# Fitting a nanobody to a tRNA methyltransferase

The surface this nanobody covers is a patchwork of loops and adjoining helices, with exposed backbone lying beside hydrophobic and charged side chains. It belongs to tRNA (guanine-N(7)-)-methyltransferase from a Bacteroidota bacterium. However plausible they look, all structures and binding effects here are computed, not measured.

Target sequence: MLTFVGQKLHFPMARKKQRKKDAFFTLPNTFDRKDKKAGSWQEAFARPQPLTLELGCGKAEFSLGMAARYPERNFLGIDLKPDRLHDAAQRALARGLENVAFLCLNLLELDQYFAENEAAEIWITFPDPFPKSRQAKHRMVNPPFLRQYRQVLAPEGTLYYKTDNLDLFHYSLEVFVREPGLHLQALSFDLHADEQVPDFARIETHYEQKFREMGTRINFAAMRFVAP

Starting nanobody: QVQLVESGGGLVRPGGSLRLSCAASGSTKTFYAMGWYRQAPGKQRELVARIVYGGSTDYADSVKGRFTISRDNAKNAVYLQMNSLKPEDTAVYYCNAQFIVRRGLEYWGQGTQVTVSS

In silico complex, binder last:
């Protein structure tokens, strides 16, 4: 005699994840590959304000914190996985935040979904490290991705980067220094103790709070592309 | 193609009640803001009530305390409960829906007549 109870216990996380994936695309502040908005991303927001992209944002806690603190700026959290974005999108709506939206997109396609000079800022927050050398092509900081960021960033736009992973940070700095036309503007190996870093860089994610509670320092860099 | 379809209008005596409904079709996305406007003969269209996805509401002063707006996000629908109706409430009532952007992405229903007459 077979019981039905065992089947229901086997996949609770998979069912919850699939419901979040499906629900994400029905929310009014969510977008995907079908939304051809290059040059018109300001239509996703209540007001035409300077646009900040958070690449690989995951649960987008940074973008939510930024949007709440800076109502005069627009924020777009970008991640490949809609289940990661789902709760952030709902929280933004429940809080009435009209200056933050979420895009499910593969970063390989970034330059197809944004016009030249469309973003005032780009943030990379706590990216997946991909620690083995053969994985370097998947890191958000690599030469092909930097060329996309150059295209999308406005003149005088800033690329921001923060991570707890020192090995990844050293790799990233090496890539930044070698990229033609990309210049470091600020550097810190202890973001939360460094008074010269802009205050908005200290808006924390859940993981950042955990790292700080453990005594882990947060590394930070700000960069700009210099006009030829 | 997005379509908004109103229902629930009609003729009612002063002091009576009506419930307007508006259902959206042709969109897989839930609207950020939905609401009701009305236009009496010879007058400009005016906001009656508006509700955003998170539940925040805005009412015209002339209907506060008498009208209640609500929405069902899953059905992409908006409702207007109209109590204590007055002859001055006589108008065509239009459903309106918007995605987050206020400019250029509004949708309107064709309207439903509400008549308050003794």

Numbering runs sequentially along each chain, without an antibody numbering scheme. Each mutant is compared with the reference, the best design so far, beginning with the starting nanobody.

## CDR1 and the edge of CDR2

What happens when the nanobody takes T30S and S56I together?

Result: Predicted binding is about the same. Like the threonine before it, binder S30 makes a backbone-to-backbone hydrogen bond with target T26, but the side-chain bond to that residue's backbone is gone. Binder S56 has no stable contact, and I56 only grazes target A94, R95 and G96. Neither swap is kept.

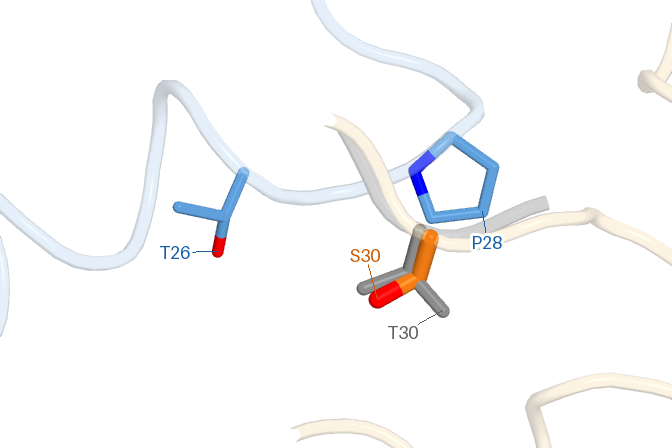
Binder T30S near target T26 and P28, with the old side chain in gray, the new one in orange and target residues in blue. Dashes in these pictures mark polar contacts in a single prediction; the text follows the consensus of the predictions, so the two can differ.

What does K29T do in the binder's CDR1?

Result: Predicted binding is far weaker. Binder K29 hydrogen-bonds to the backbone of target F25, L27 and T30, and to the side chain of target T30. With threonine, the nanobody cannot be placed reliably. Lysine's long, amine-tipped side chain probably reaches a cluster of oxygen atoms that threonine cannot.

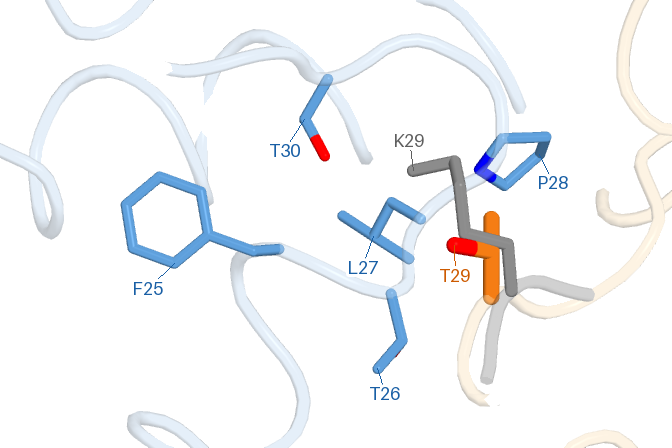
Binder K29T with target F25, T26, L27, P28 and T30.

## The flanks of CDR2 and CDR3

How does the binder respond to T57A?

Result: The calculation finds essentially no change. Neither threonine nor alanine holds a contact with the target here. Binder V101 picks up packing against target E98, but the reference stays as it is.

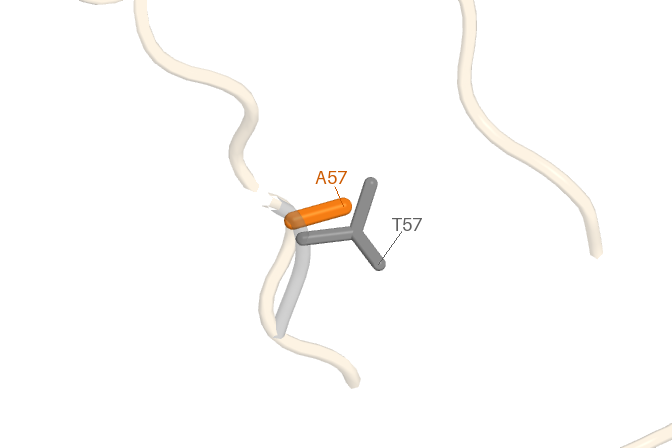
Binder T57A, with no target residue close enough to draw.

What if T57A comes with F99Q in CDR3?

Result: This is a predicted gain, and both swaps enter the reference. Binder F99 has no lasting contact, while Q99 brushes target P28. Elsewhere, binder V101 gains packing against target A46 and E98, binder R102 gains a hydrogen bond to the target Q42 backbone, and binder T30 loses its side-chain bond to target T26. Since T57A alone is neutral, F99Q likely makes the difference, perhaps by changing how CDR3 settles.

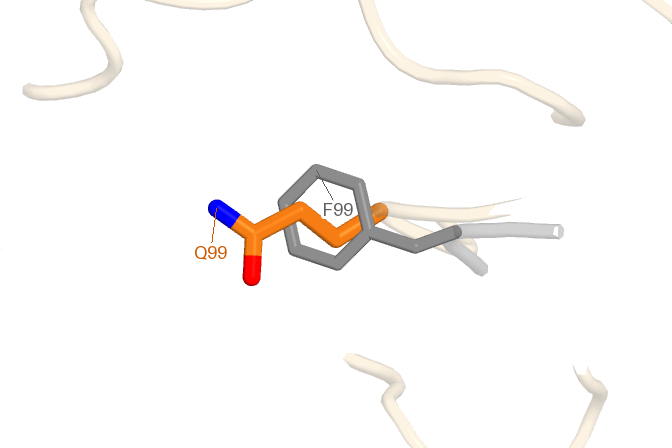
Binder F99Q, with no target residue within drawing range.

## Where CDR1 and CDR3 meet the target loops

How do the binder swaps K29N and I100V fare together?

Result: The pair is strongly disfavored by the calculation. In the reference, K29 holds its hydrogen bonds and rests against target T26, whereas I100 only skims target P28 and E43. The mutant has no dependable bound structure. Given K29T, losing lysine is the likelier cause, though I100V is not tested separately.

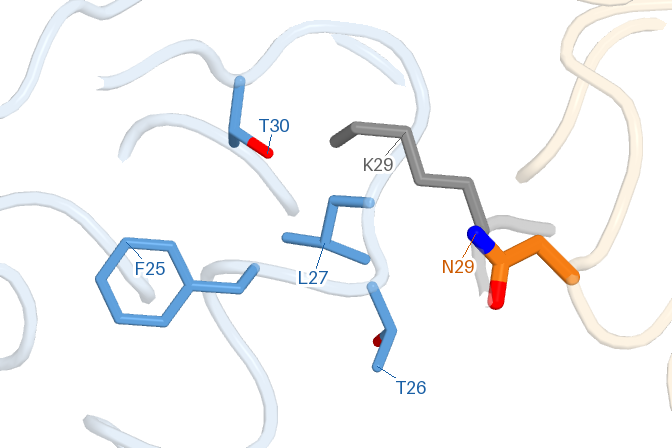
Binder K29N beside target F25, T26, L27 and T30.

What is the effect of Y32L in CDR1?

Result: A large predicted loss follows. Binder Y32 lies against target P28, L93 and E98 and hydrogen-bonds to E98, while the leucine mutant's position on the target is uncertain. Leucine is hydrophobic, but it lacks the flat ring and hydroxyl that seem to suit this partly polar patch.

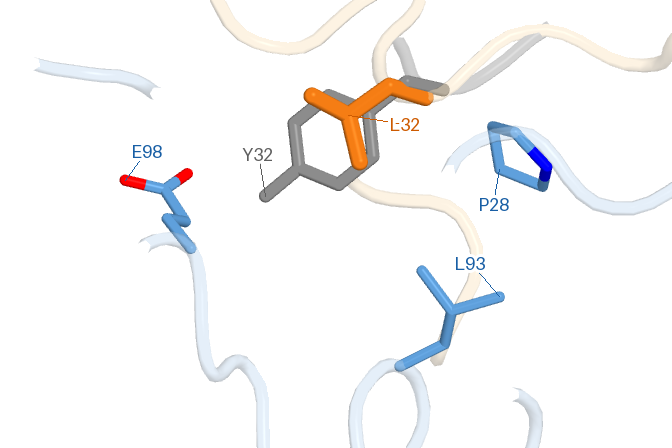
Binder Y32L with target P28, L93 and E98.

What about V101K in CDR3?

Result: Binding is predicted to be much weaker. Binder V101 nestles against target A46 and E98, and with lysine no convincing complex emerges. A nearby glutamate does not guarantee a salt bridge, and this spot may simply suit a compact, nonpolar side chain.

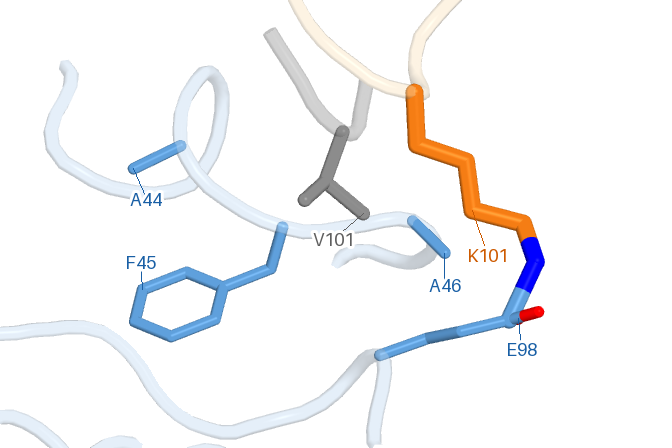
Binder V101K among target A44, F45, A46 and E98.

How does histidine fare in the binder swap K29H?

Result: The calculation strongly disfavors it. The lysine's bonds to target F25, L27 and T30 give way to a model too uncertain to interpret. Histidine can donate hydrogen bonds, but it is shorter, stiffer and usually neutral, suggesting that reach and charge matter too.

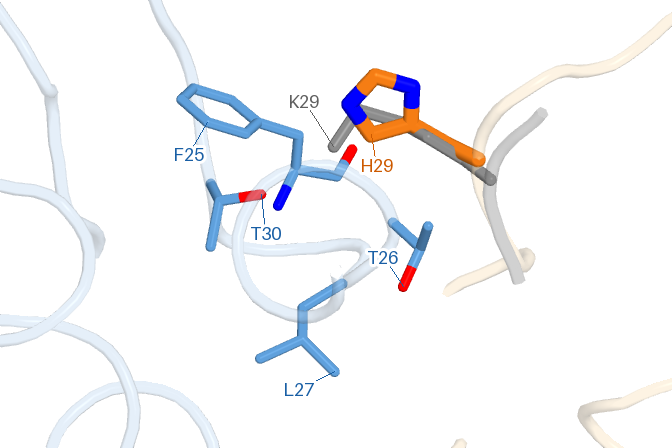
Binder K29H next to target F25, T26, L27 and T30.

## Around target T26, E98 and the Q42 stretch

What do T30I in CDR1 and V52R in CDR2 do together?

Result: Predicted binding is stronger, and this mutant becomes the reference. Binder I30 keeps threonine's backbone bond to target T26 and adds packing against it. Binder V52 has no consistent contact, while R52 just reaches target E98, which carries the opposite charge. Either swap could help, and their contributions cannot be separated.

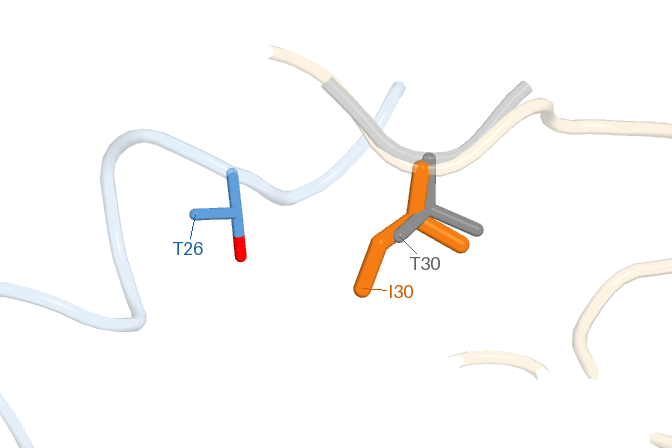
Binder T30I beside target T26.

What follows from pairing K29Y with R102I in the binder?

Result: The predicted loss is large. In the reference, K29 has its usual bonds, and R102 bonds to the target Q42 backbone while leaning on target E43 and F45. The mutant cannot be positioned with confidence. Other K29 swaps are this damaging alone, so the outcome says little about R102I.

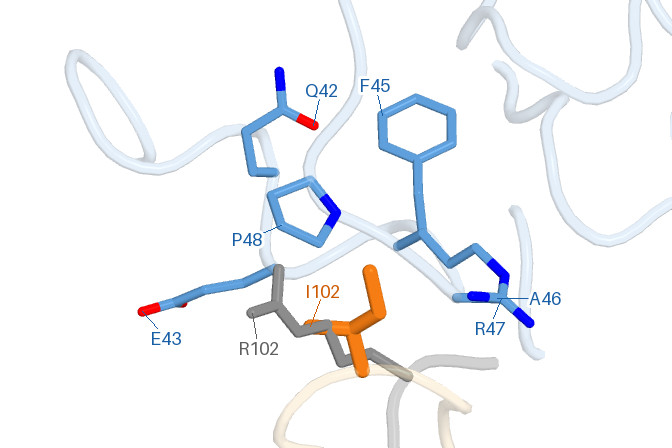
Binder R102I with target Q42, E43, F45, A46, R47 and P48.

How do neighboring serines, K29S and I30S, perform in CDR1?

Result: Predicted binding weakens sharply. The swaps remove the amine that bonds to the target loop, along with the side chains resting on target T26, and no trustworthy arrangement replaces those contacts. Serine at binder position 30 is tolerated in the first mutant, which points toward K29S.

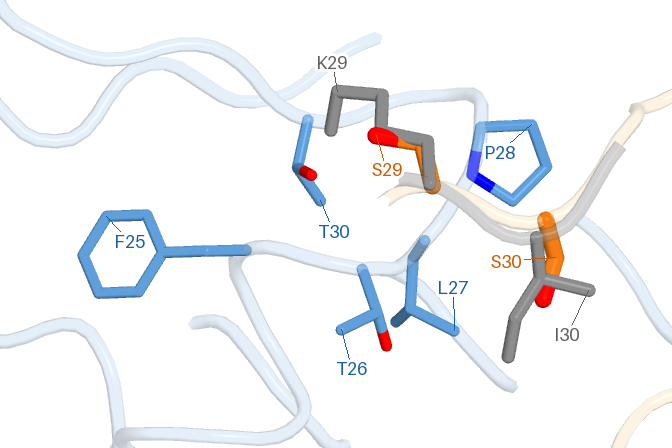
Binder K29S and I30S with target F25, T26, L27, P28 and T30.

## Between target P28 and A46

What does removing a CDR3 side chain with I100G do?

Result: The swap is favored by the calculation and joins the reference. Binder I100 has only glancing contact with target P28 and E43, and G100 only with P28. Nearby, binder R102 gains hydrogen bonds to the backbone of target F45 and A46. Glycine's small size or flexibility may let the loop seat that arginine better.

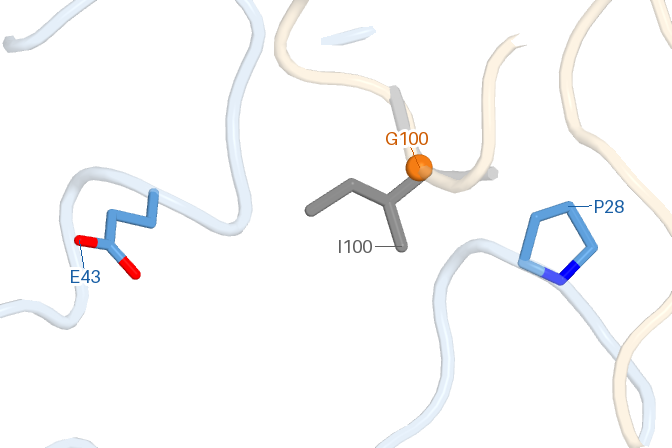
Binder I100G near target P28 and E43.

How does F31W in CDR1 compare?

Result: Predicted binding is weaker. Phenylalanine and tryptophan both just brush target P28, so the contacts do not explain the loss.

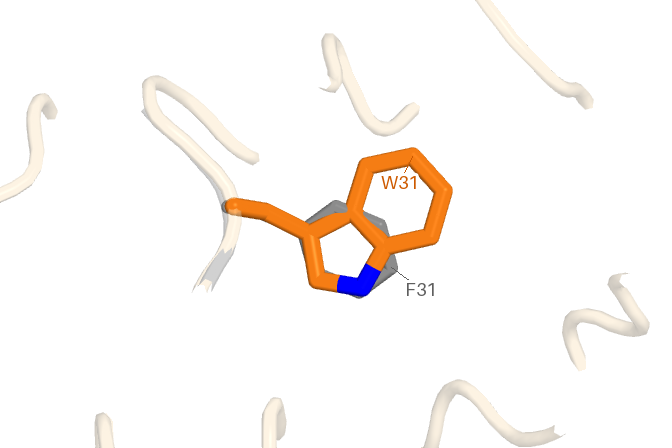
Binder F31W, with no target residue near enough to show.

What happens with Y32K and R102W together in the binder?

Result: This mutant is heavily disfavored by the calculation. In the reference, Y32 engages target P28, L93 and E98, while R102 bonds to the backbone of target Q42, F45 and A46 and lies along E43, A46 and R47. The mutant's binding mode is unresolved. Losing the tyrosine ring, the arginine's hydrogen-bond donors or both could be responsible.

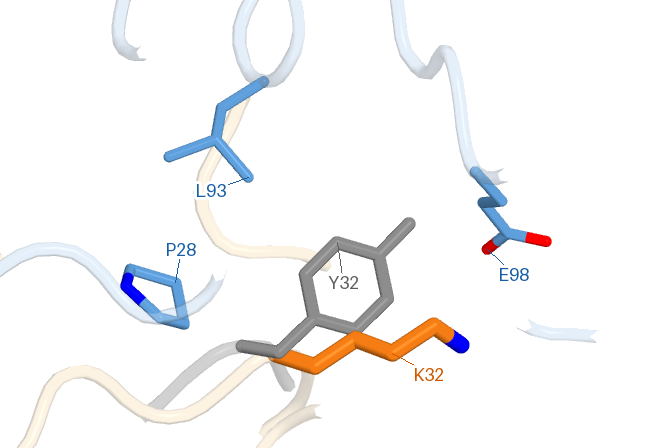
Binder Y32K, laid onto the reference's pose, with target P28, L93 and E98.

What does V101W do in CDR3?

Result: It brings a large predicted loss. Binder V101 sits against target F45, A46 and E98. Tryptophan keeps those contacts, adds target N29, L93 and L97, and hydrogen-bonds to the backbone of target V100. However, binder Y32 loses its packing against target E98, and binder R102 loses its bonds to target Q42 and F45. The bulky ring appears to gain contacts at its neighbors' expense.

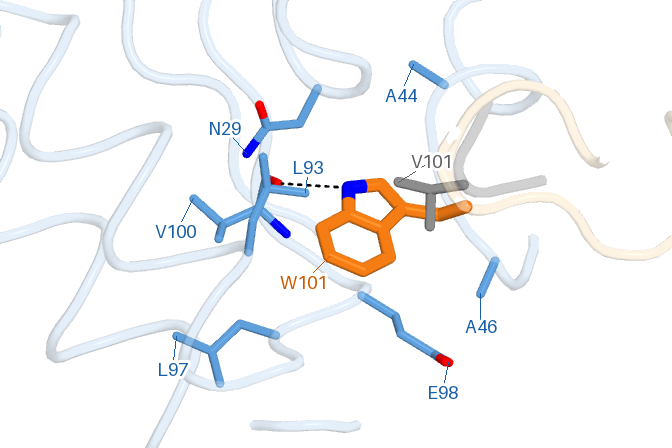
Binder V101W among target N29, A44, A46, L93, L97, E98 and V100.

## The whole interface

The best design carries T30I, V52R, T57A, F99Q and I100G, and its predicted binding is far stronger than the starting nanobody's.

Final sequence: QVQLVESGGGLVRPGGSLRLSCAASGSTKIFYAMGWYRQAPGKQRELVARIRYGGSADYADSVKGRFTISRDNAKNAVYLQMNSLKPEDTAVYYCNAQQGVRRGLEYWGQGTQVTVSS

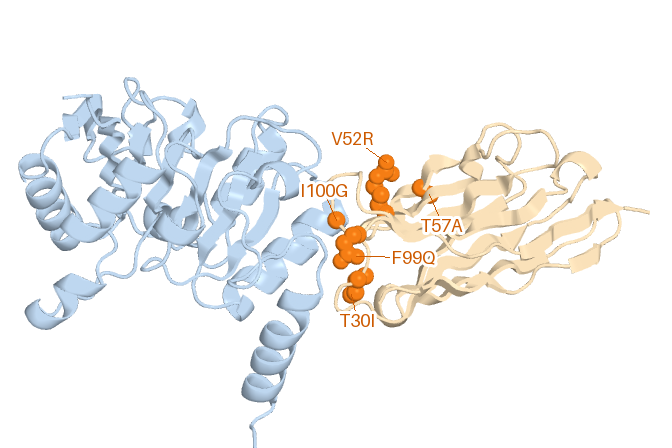
The final complex, with the target in pale blue, the binder in pale orange and side chains that differ from the start as orange spheres.

The predictions favor a binder that reaches this target's exposed backbone with long, positively charged hydrogen-bond donors. Binder K29 is the clearest case, since every mutant lacking it shows a large predicted loss. Binder R102 plays a similar role at target Q42, F45 and A46, although it is never swapped alone. The calculation also prefers tyrosine at binder position 32, against target P28, L93 and E98, and compact valine at 101.

Around that core, binder I30 packs against target T26, and binder R52 forms a salt bridge with target E98 in the final model, though these swaps are supported only as a pair. Binder Y53 covers target L27, P28 and L93 but is untested. In CDR3, glutamine at 99 and glycine at 100 are favored despite little direct contact, probably because they help position their neighbors.

The predictions argue against replacing binder K29 or Y32, enlarging F31 to tryptophan, or putting a long charged or bulky side chain at 101, even one that touches more of the target.